Scientist: The target is tropinone reductase from Triticinae, possibly just one domain of it. The site is a largely hydrophobic strand with neighbouring helices and loops.

The target sequence is MAAAGVSREKLMETAKQTFDGKLDILVNNVGRNVAKAAVEWTAEEYSHLMSTNLEAAFHLSQLAHPFLRDASIAGGGSVVNISSVASSLGYPTLALYCISKGGVNQLTRSLAAEWAQDKIRVNSVAPGGINTELQNSVDPKVIENTLLRTPMHRLGEPVEVASMVSFLCMPAASFVTGQVIYVDGGRTISG

The starting nanobody is EVQLVESGGGVVQPGRSLRLSCAASGFTFILHFMHWVRQAPGKGLEWIGYIFFGGLTGYNPSLKSLVTISRDDSTNTLYLQMNSLRAEDTAIYYCAKSLFLIAISGGLAGLEYWGKGTLVTVSS

Structure prediction before any mutation:
Amino acid sequence: MAAAGVSREKLMETAKQTFDGKLDILVNNVGRNVAKAAVEWTAEEYSHLMSTNLEAAFHLSQLAHPFLRDASIAGGGSVVNISSVASSLGYPTLALYCISKGGVNQLTRSLAAEWAQDKIRVNSVAPGGINTELQNSVDPKVIENTLLRTPMHRLGEPVEVASMVSFLCMPAASFVTGQVIYVDGGRTISG
Amino acid sequence: EVQLVESGGGVVQPGRSLRLSCAASGFTFILHFMHWVRQAPGKGLEWIGYIFFGGLTGYNPSLKSLVTISRDDSTNTLYLQMNSLRAEDTAIYYCAKSLFLIAISGGLAGLEYWGKGTLVTVSS
Repeated sequence: MAAAGVSREKLMETAKQTFDGKLDILVNNVGRNVAKAAVEWTAEEYSHLMSTNLEAAFHLSQLAHPFLRDASIAGGGSVVNISSVASSLGYPTLALYCISKGGVNQLTRSLAAEWAQDKIRVNSVAPGGINTELQNSVDPKVIENTLLRTPMHRLGEPVEVASMVSFLCMPAASFVTGQVIYVDGGRTISG
Repeated sequence: EVQLVESGGGVVQPGRSLRLSCAASGFTFILHFMHWVRQAPGKGLEWIGYIFFGGLTGYNPSLKSLVTISRDDSTNTLYLQMNSLRAEDTAIYYCAKSLFLIAISGGLAGLEYWGKGTLVTVSS
């Protein structure tokens, strides 16, 4: 925890030196998906998961605020938090992951409301099943169920998530803040 | 694992143009901000700019008119186009990616993975 905090603070200090105190974009893309029955979680495991998946996003956003306020990109600075369909869906064995991603969505809404006066927009992108190397290690049965419950009947591609992240950071999205945008092939509205 | 390999450096006359390449592997290229950074002889590191998927870019204001960053996501290749080169552009040029699972754009902060660099010498 302390080592990670020191690294994040060094990150912001270096950016300050380079951009005269300016930062255009922060994307909080942190999270580990650890499967364990709810009754089996230890307090240490709980703290580690919540620290990694939720506290880090808050801490980095906090450190980045003065630089984002002075962003040079037209329309002001942007924060994009990478959430998950798990923020809105319940999954056996993923209770803490789901909680952490739900927390990311509320962090998004709260900071969006508070930081609007600073011309900082804050949004979440919540992916469904995405075709990545991480998904290749997932139980094929889980993938099959995801495909059955997803109206588009396929995994998304990394480019489809990246496209939404990119758009939310552009001046064209200047009136979009506080939103959780699902990139999930319809998973959360039909499943 | 993560590998970043720069190429395209060399000796070039003032006023000429040069395009540097960075071949990337060992990570999902499209999901990351990629950066160019340079270091002139006897000087500190100078951030040049970032690029993300979809043409989302940002540049060091002092270099903005001189450089263009682009990427080819089908070949996982990052590019730096430099125009009207001057003697002060002599430097080792590095490509880099973020230190954490959190992608931060702008500056040197969090750049964990660096290539070995490619030397550009602007000389008569």

Colleague: Every structure and outcome here is computed rather than measured. Numbering runs sequentially along each chain. Each step is compared with the parent, the best design so far, and only improvements carry forward.

Scientist: What does G107A do to the strength of the complex?

Colleague: It is predicted to weaken it greatly. This CDR3 glycine grazes target Thr18 and Phe19, and alanine grazes only Thr18. That explains little, though the loop may need glycine's flexibility.

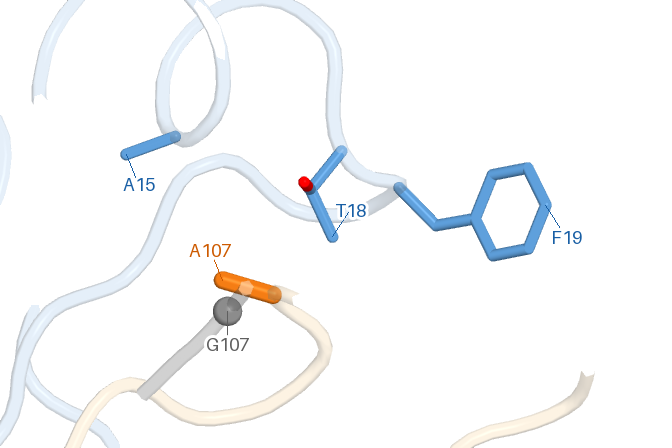
G107A near target Thr18 and Phe19, with the old side chain gray, the new orange and target residues blue. In every panel, a dashed line is a polar contact in that particular model; only those that persist from model to model count as bonds in the text.

Scientist: If we make A109F, do we lose affinity?

Colleague: Yes, predicted affinity falls. This CDR3 position trades target Thr14 for Leu60, while binder Tyr50 loses its hydrogen bond and packing with target Asp24.

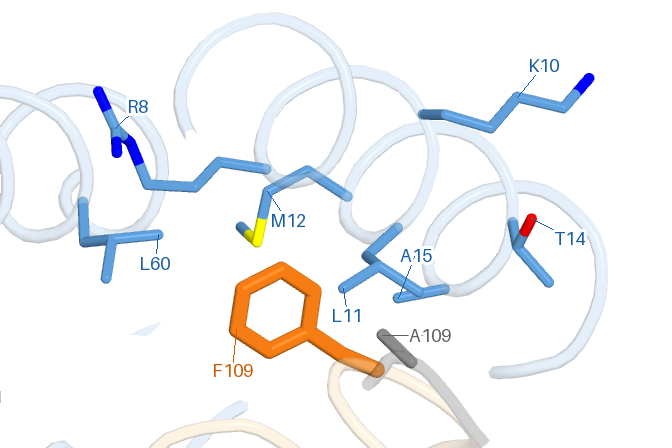
A109F near target Thr14 and Leu60.

Scientist: What consequence does I102R have?

Colleague: Modelled binding becomes weaker. The CDR3 isoleucine rests against target Leu26, whereas arginine only skims Lys22 and Leu23. A charge probably suits this greasy patch poorly.

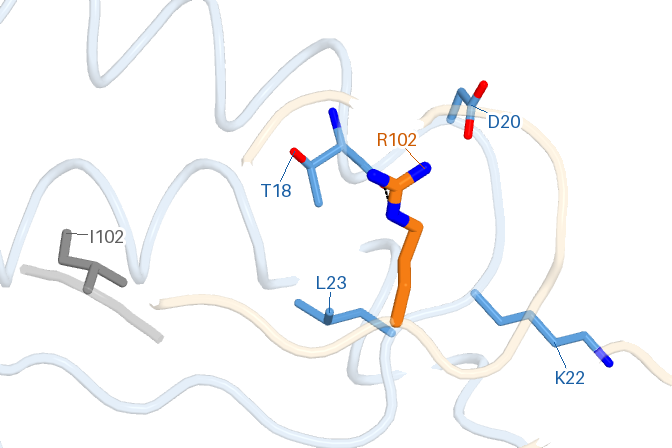
I102R near target Lys22 and Leu23, with the old binder overlaid on the new pose.

Scientist: With L31F and F100Y, should the binder improve?

Colleague: No, expect no meaningful change. In CDR1, Phe31 firms up a light contact with target Pro158 and Ala162. In CDR3, Tyr100 keeps target Leu11 but loses Ser7 and Arg8. The effects may cancel.

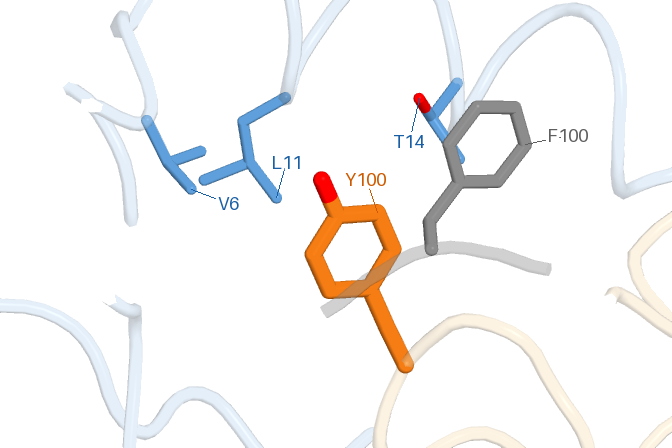
F100Y near target Leu11, with the old binder overlaid.

Scientist: Does L101W outperform the parent?

Colleague: No, predicted performance is on par. The CDR3 leucine lies against target Asn29, while the larger tryptophan merely brushes Leu26, Val27 and Asn29.

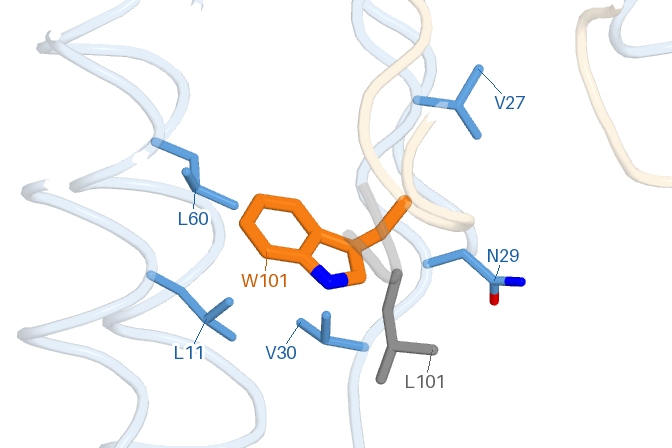
L101W near target Val27 and Asn29, with the old binder overlaid.

Scientist: What is the expected outcome of L56F with L108F?

Colleague: Likely impaired. In CDR2, Phe56 keeps leucine's contacts with target Ile25, Cys169 and Met170 and adds Ser166. In CDR3, Phe108 loses a faint contact with target Thr18. The pose shifts, separating binder Phe33 and Tyr50 from target Ile25 and Asp24. Neither change can be blamed alone.

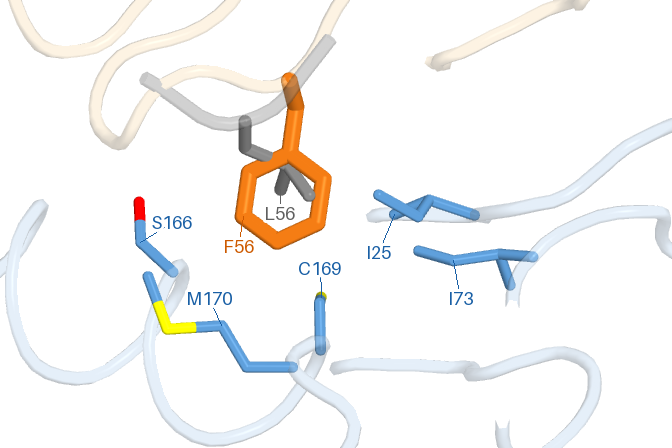
L56F near target Ile25, Cys169 and Met170.

Scientist: What do F53P and L101G do to the complex?

Colleague: Together they are predicted to weaken it. In CDR2, proline keeps target Ala162 and the backbone bond to Ser166 but loses Val159 and Ser163. Gly101 trades packing on target Asn29 for a backbone bond with Val27, and the pose moves. Their separate effects are unclear.

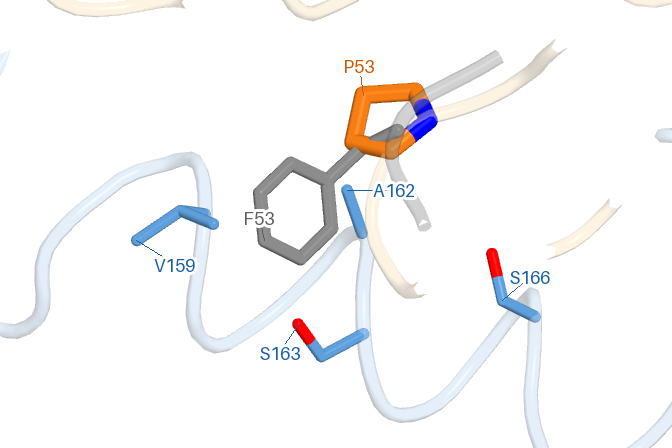
F53P near target Val159, Ala162 and Ser163.

Scientist: Do we lose affinity with G54Q?

Colleague: Yes, predicted affinity falls sharply. The CDR2 glycine lightly touches target Ser166 and Met170, while glutamine packs against Ser163 and hydrogen-bonds to it. Those gains don't explain the loss, but the backbone may need a shape that favors glycine.

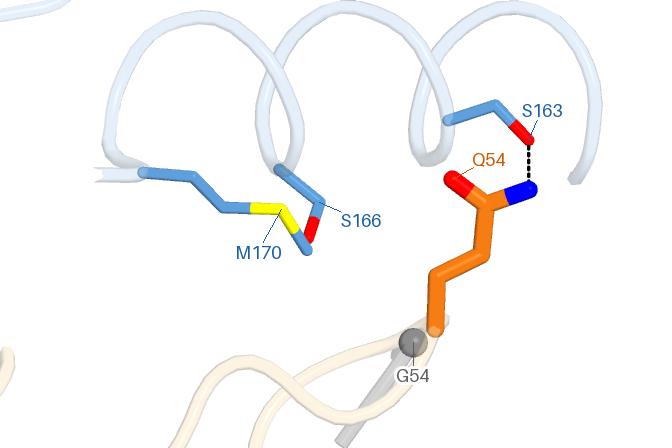
G54Q near target Ser163, Ser166 and Met170.

Scientist: How does L56W affect binding?

Colleague: Computed binding becomes weaker. Tryptophan keeps leucine's partners, reaches target Ile73 and hydrogen-bonds to Ser166. But as in the Phe56 variant, the pose shifts and binder Phe33 and Tyr50 lose strand contacts, suggesting that a ring is too bulky here.

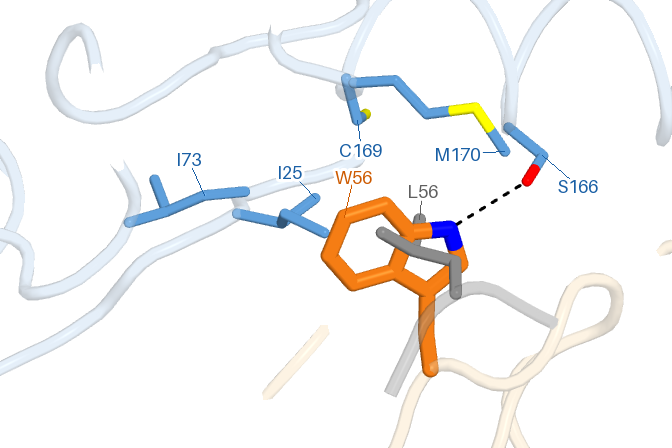
L56W near target Ile25, Ile73 and Ser166.

Scientist: Should we expect improvement from Y50N with A109Y?

Colleague: No, expect about the same. In CDR2, Asn50 gives up tyrosine's hold on target Asp24, while Tyr109 leaves target Thr14 for Leu11, Met12 and Leu60 in a shifted pose. The new packing may offset the lost bond.

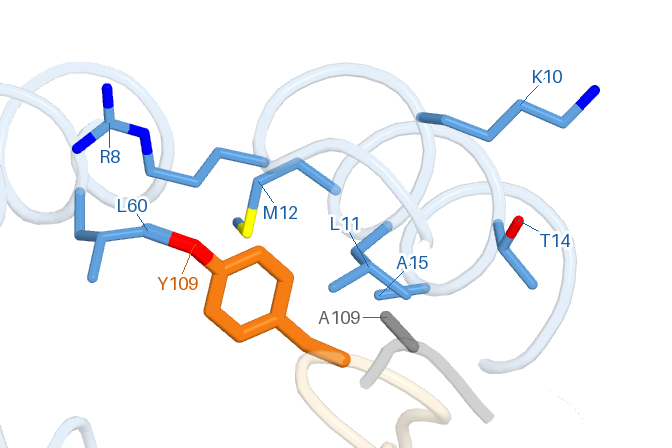
A109Y near target Leu11, Met12 and Leu60.

Scientist: Is it fair to say L56S beats the parent?

Colleague: No, it is predicted to do far worse. No reliable pose emerges, so its contacts are unknown. Small, polar serine presumably cannot replace leucine against hydrophobic target Ile25, Cys169 and Met170.

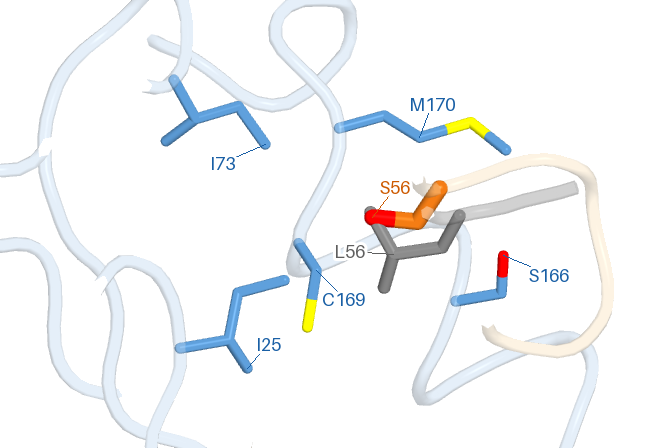
L56S near target Ile25, Cys169 and Met170.

Scientist: What outcome is expected for G58N?

Colleague: Likely improved, so this becomes the parent. The CDR2 glycine has no stable contact, whereas asparagine hydrogen-bonds to target Asp24 and Ser72 and leans on Ile73. Its amide seems well matched to this polar edge of the site.

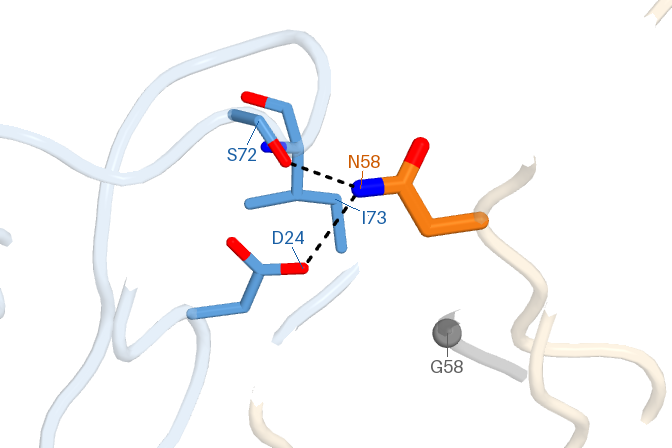
G58N near target Asp24, Ser72 and Ile73.

Scientist: What does Y50K do to the strength of the complex?

Colleague: It greatly weakens the modelled complex. Tyrosine bonds to target Asp24, but lysine finds no lasting partner despite its complementary charge. The pose shifts, and binder Phe52, Leu56 and Asn58 lose contacts. Since the Asn50 pair tolerates losing Asp24, this wider disturbance may be what matters.

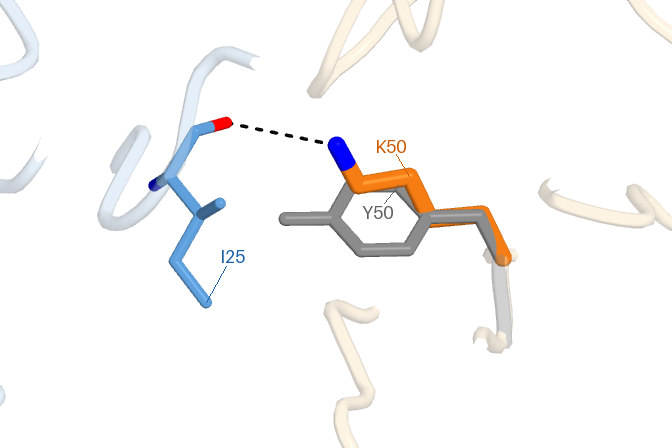
Y50K near target Ile25, with the old binder overlaid.

Scientist: If we make L101G alone, do we lose affinity?

Colleague: No, we gain predicted affinity, and the change is kept. In this parent, Leu101 already has a backbone bond with target Val27 and packs against Val27 and Asn29. Glycine keeps only the bond, perhaps letting the loop settle more easily along the strand. That casts suspicion on proline in the earlier pair, though the parent differs.

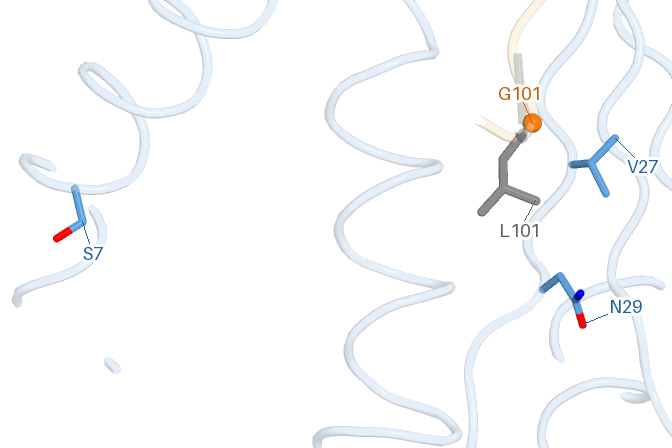
L101G near target Val27 and Asn29.

Scientist: What follows from I30S with H32F?

Colleague: Predicted binding becomes stronger, and both CDR1 changes carry forward. Ile30 presses on target Val159, while serine only skims Val159 and Ala162. Binder position 32 has no consistent contact before or after. Binder Ile102 gains target Leu11, so the benefit may be indirect, and neither change earns sole credit.

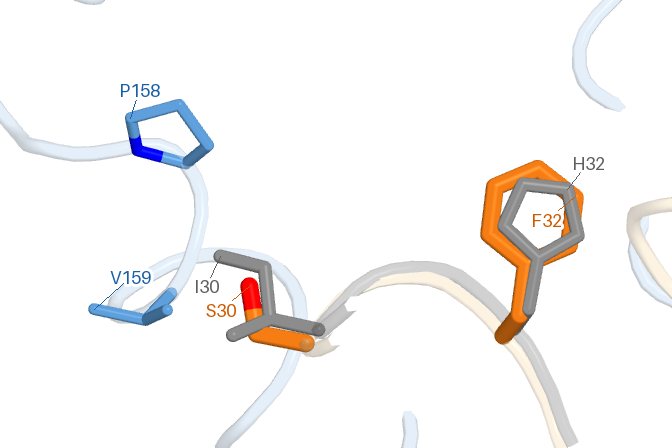
I30S and H32F with target Pro158 and Val159.

Scientist: Would A103Y improve the binder?

Colleague: No, expect a steep decline. This CDR3 alanine nestles against target Ile25 and forms backbone bonds with Asp24 and Ile25. Tyrosine loses those bonds, and binder Ile102 and Ile104 lose packing too. The ring probably pries the loop off the strand.

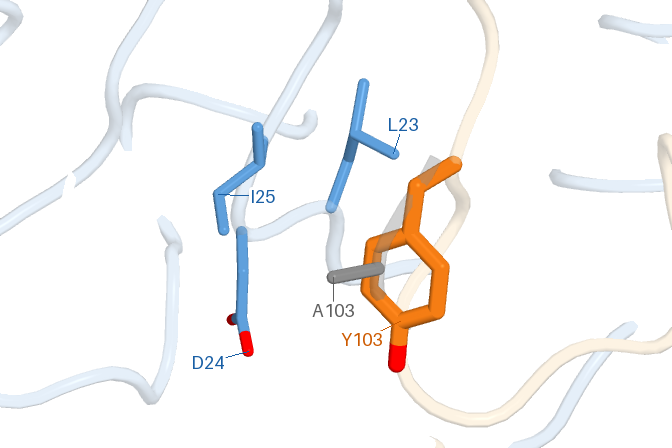
A103Y near target Leu23, Asp24 and Ile25.

Scientist: Does A109S outperform the parent?

Colleague: No, they are predicted to be on par. Ala109 now sits against target Phe19, with a backbone bond to Asp20. Serine keeps both partners and adds hydrogen bonding to Asp20, which may only repay the cost of shedding water.

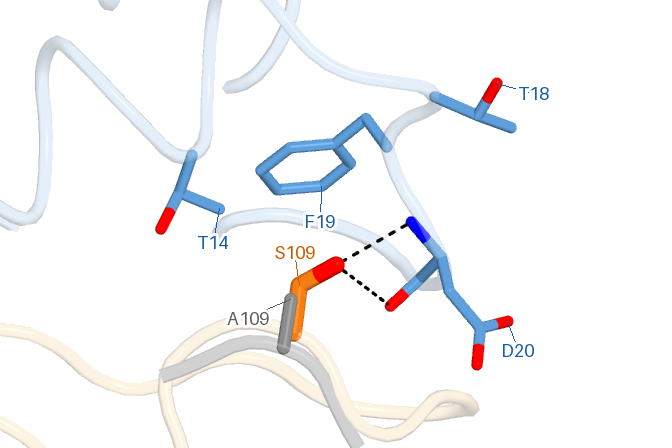
A109S near target Phe19 and Asp20.

Scientist: What is the expected outcome of F53N with G107L?

Colleague: Likely severely impaired, with no dependable pose. Asparagine removes the ring covering target Val159, Ala162 and Ser163, while leucine replaces a glycine grazing target Asp20 and Gly21. Either could be responsible.

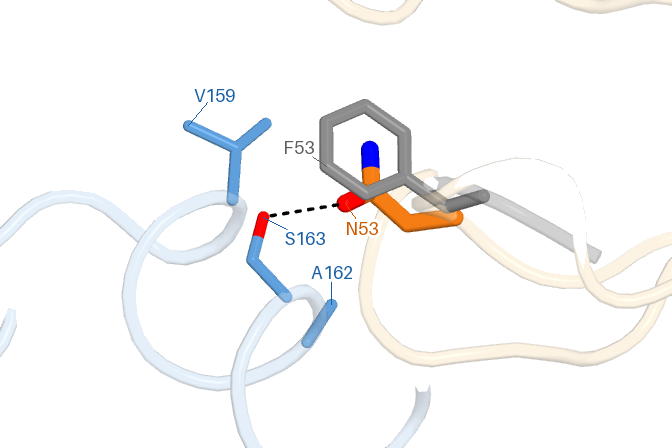
F53N near target Val159, Ala162 and Ser163.

Scientist: Which design is best overall?

Colleague: The one carrying G58N, L101G, I30S and H32F. It is predicted to bind far better than the start, with a confidently modelled interface.

Its sequence is EVQLVESGGGVVQPGRSLRLSCAASGFTFSLFFMHWVRQAPGKGLEWIGYIFFGGLTNYNPSLKSLVTISRDDSTNTLYLQMNSLRAEDTAIYYCAKSLFGIAISGGLAGLEYWGKGTLVTVSS

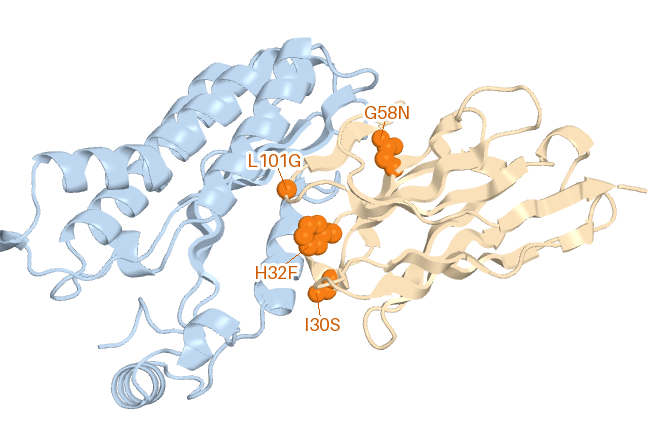
The final complex, with the target pale blue, the binder pale orange and side chains that differ from the start as orange spheres.

Scientist: So what does this target want from a binder?

Colleague: The predictions favor a hydrophobic CDR2, with Phe52 and Phe53 on the target helix around Ala162 and a medium-sized Leu56 against target Ile25, Cys169 and Met170. Beside them, binder Tyr50, Asn58 and Ser105 supply hydrogen bonds to the patch formed by target Asp24 and Ser72.

They also favor a CDR3 that pairs its backbone with the target strand through small residues, Gly101, Ala103 and Ser105, while binder Ile102 and Ile104 cover target Leu11, Phe19 and Leu23. In CDR1, Ser30 and Phe32 are favored as a pair.

On the binder, they argue against replacing Gly54 or Gly107, adding positive charge at 50 or 102, putting rings at 56 or 103, or shrinking Leu56 to serine. Extra contacts tend not to help predicted binding when they displace the existing ones.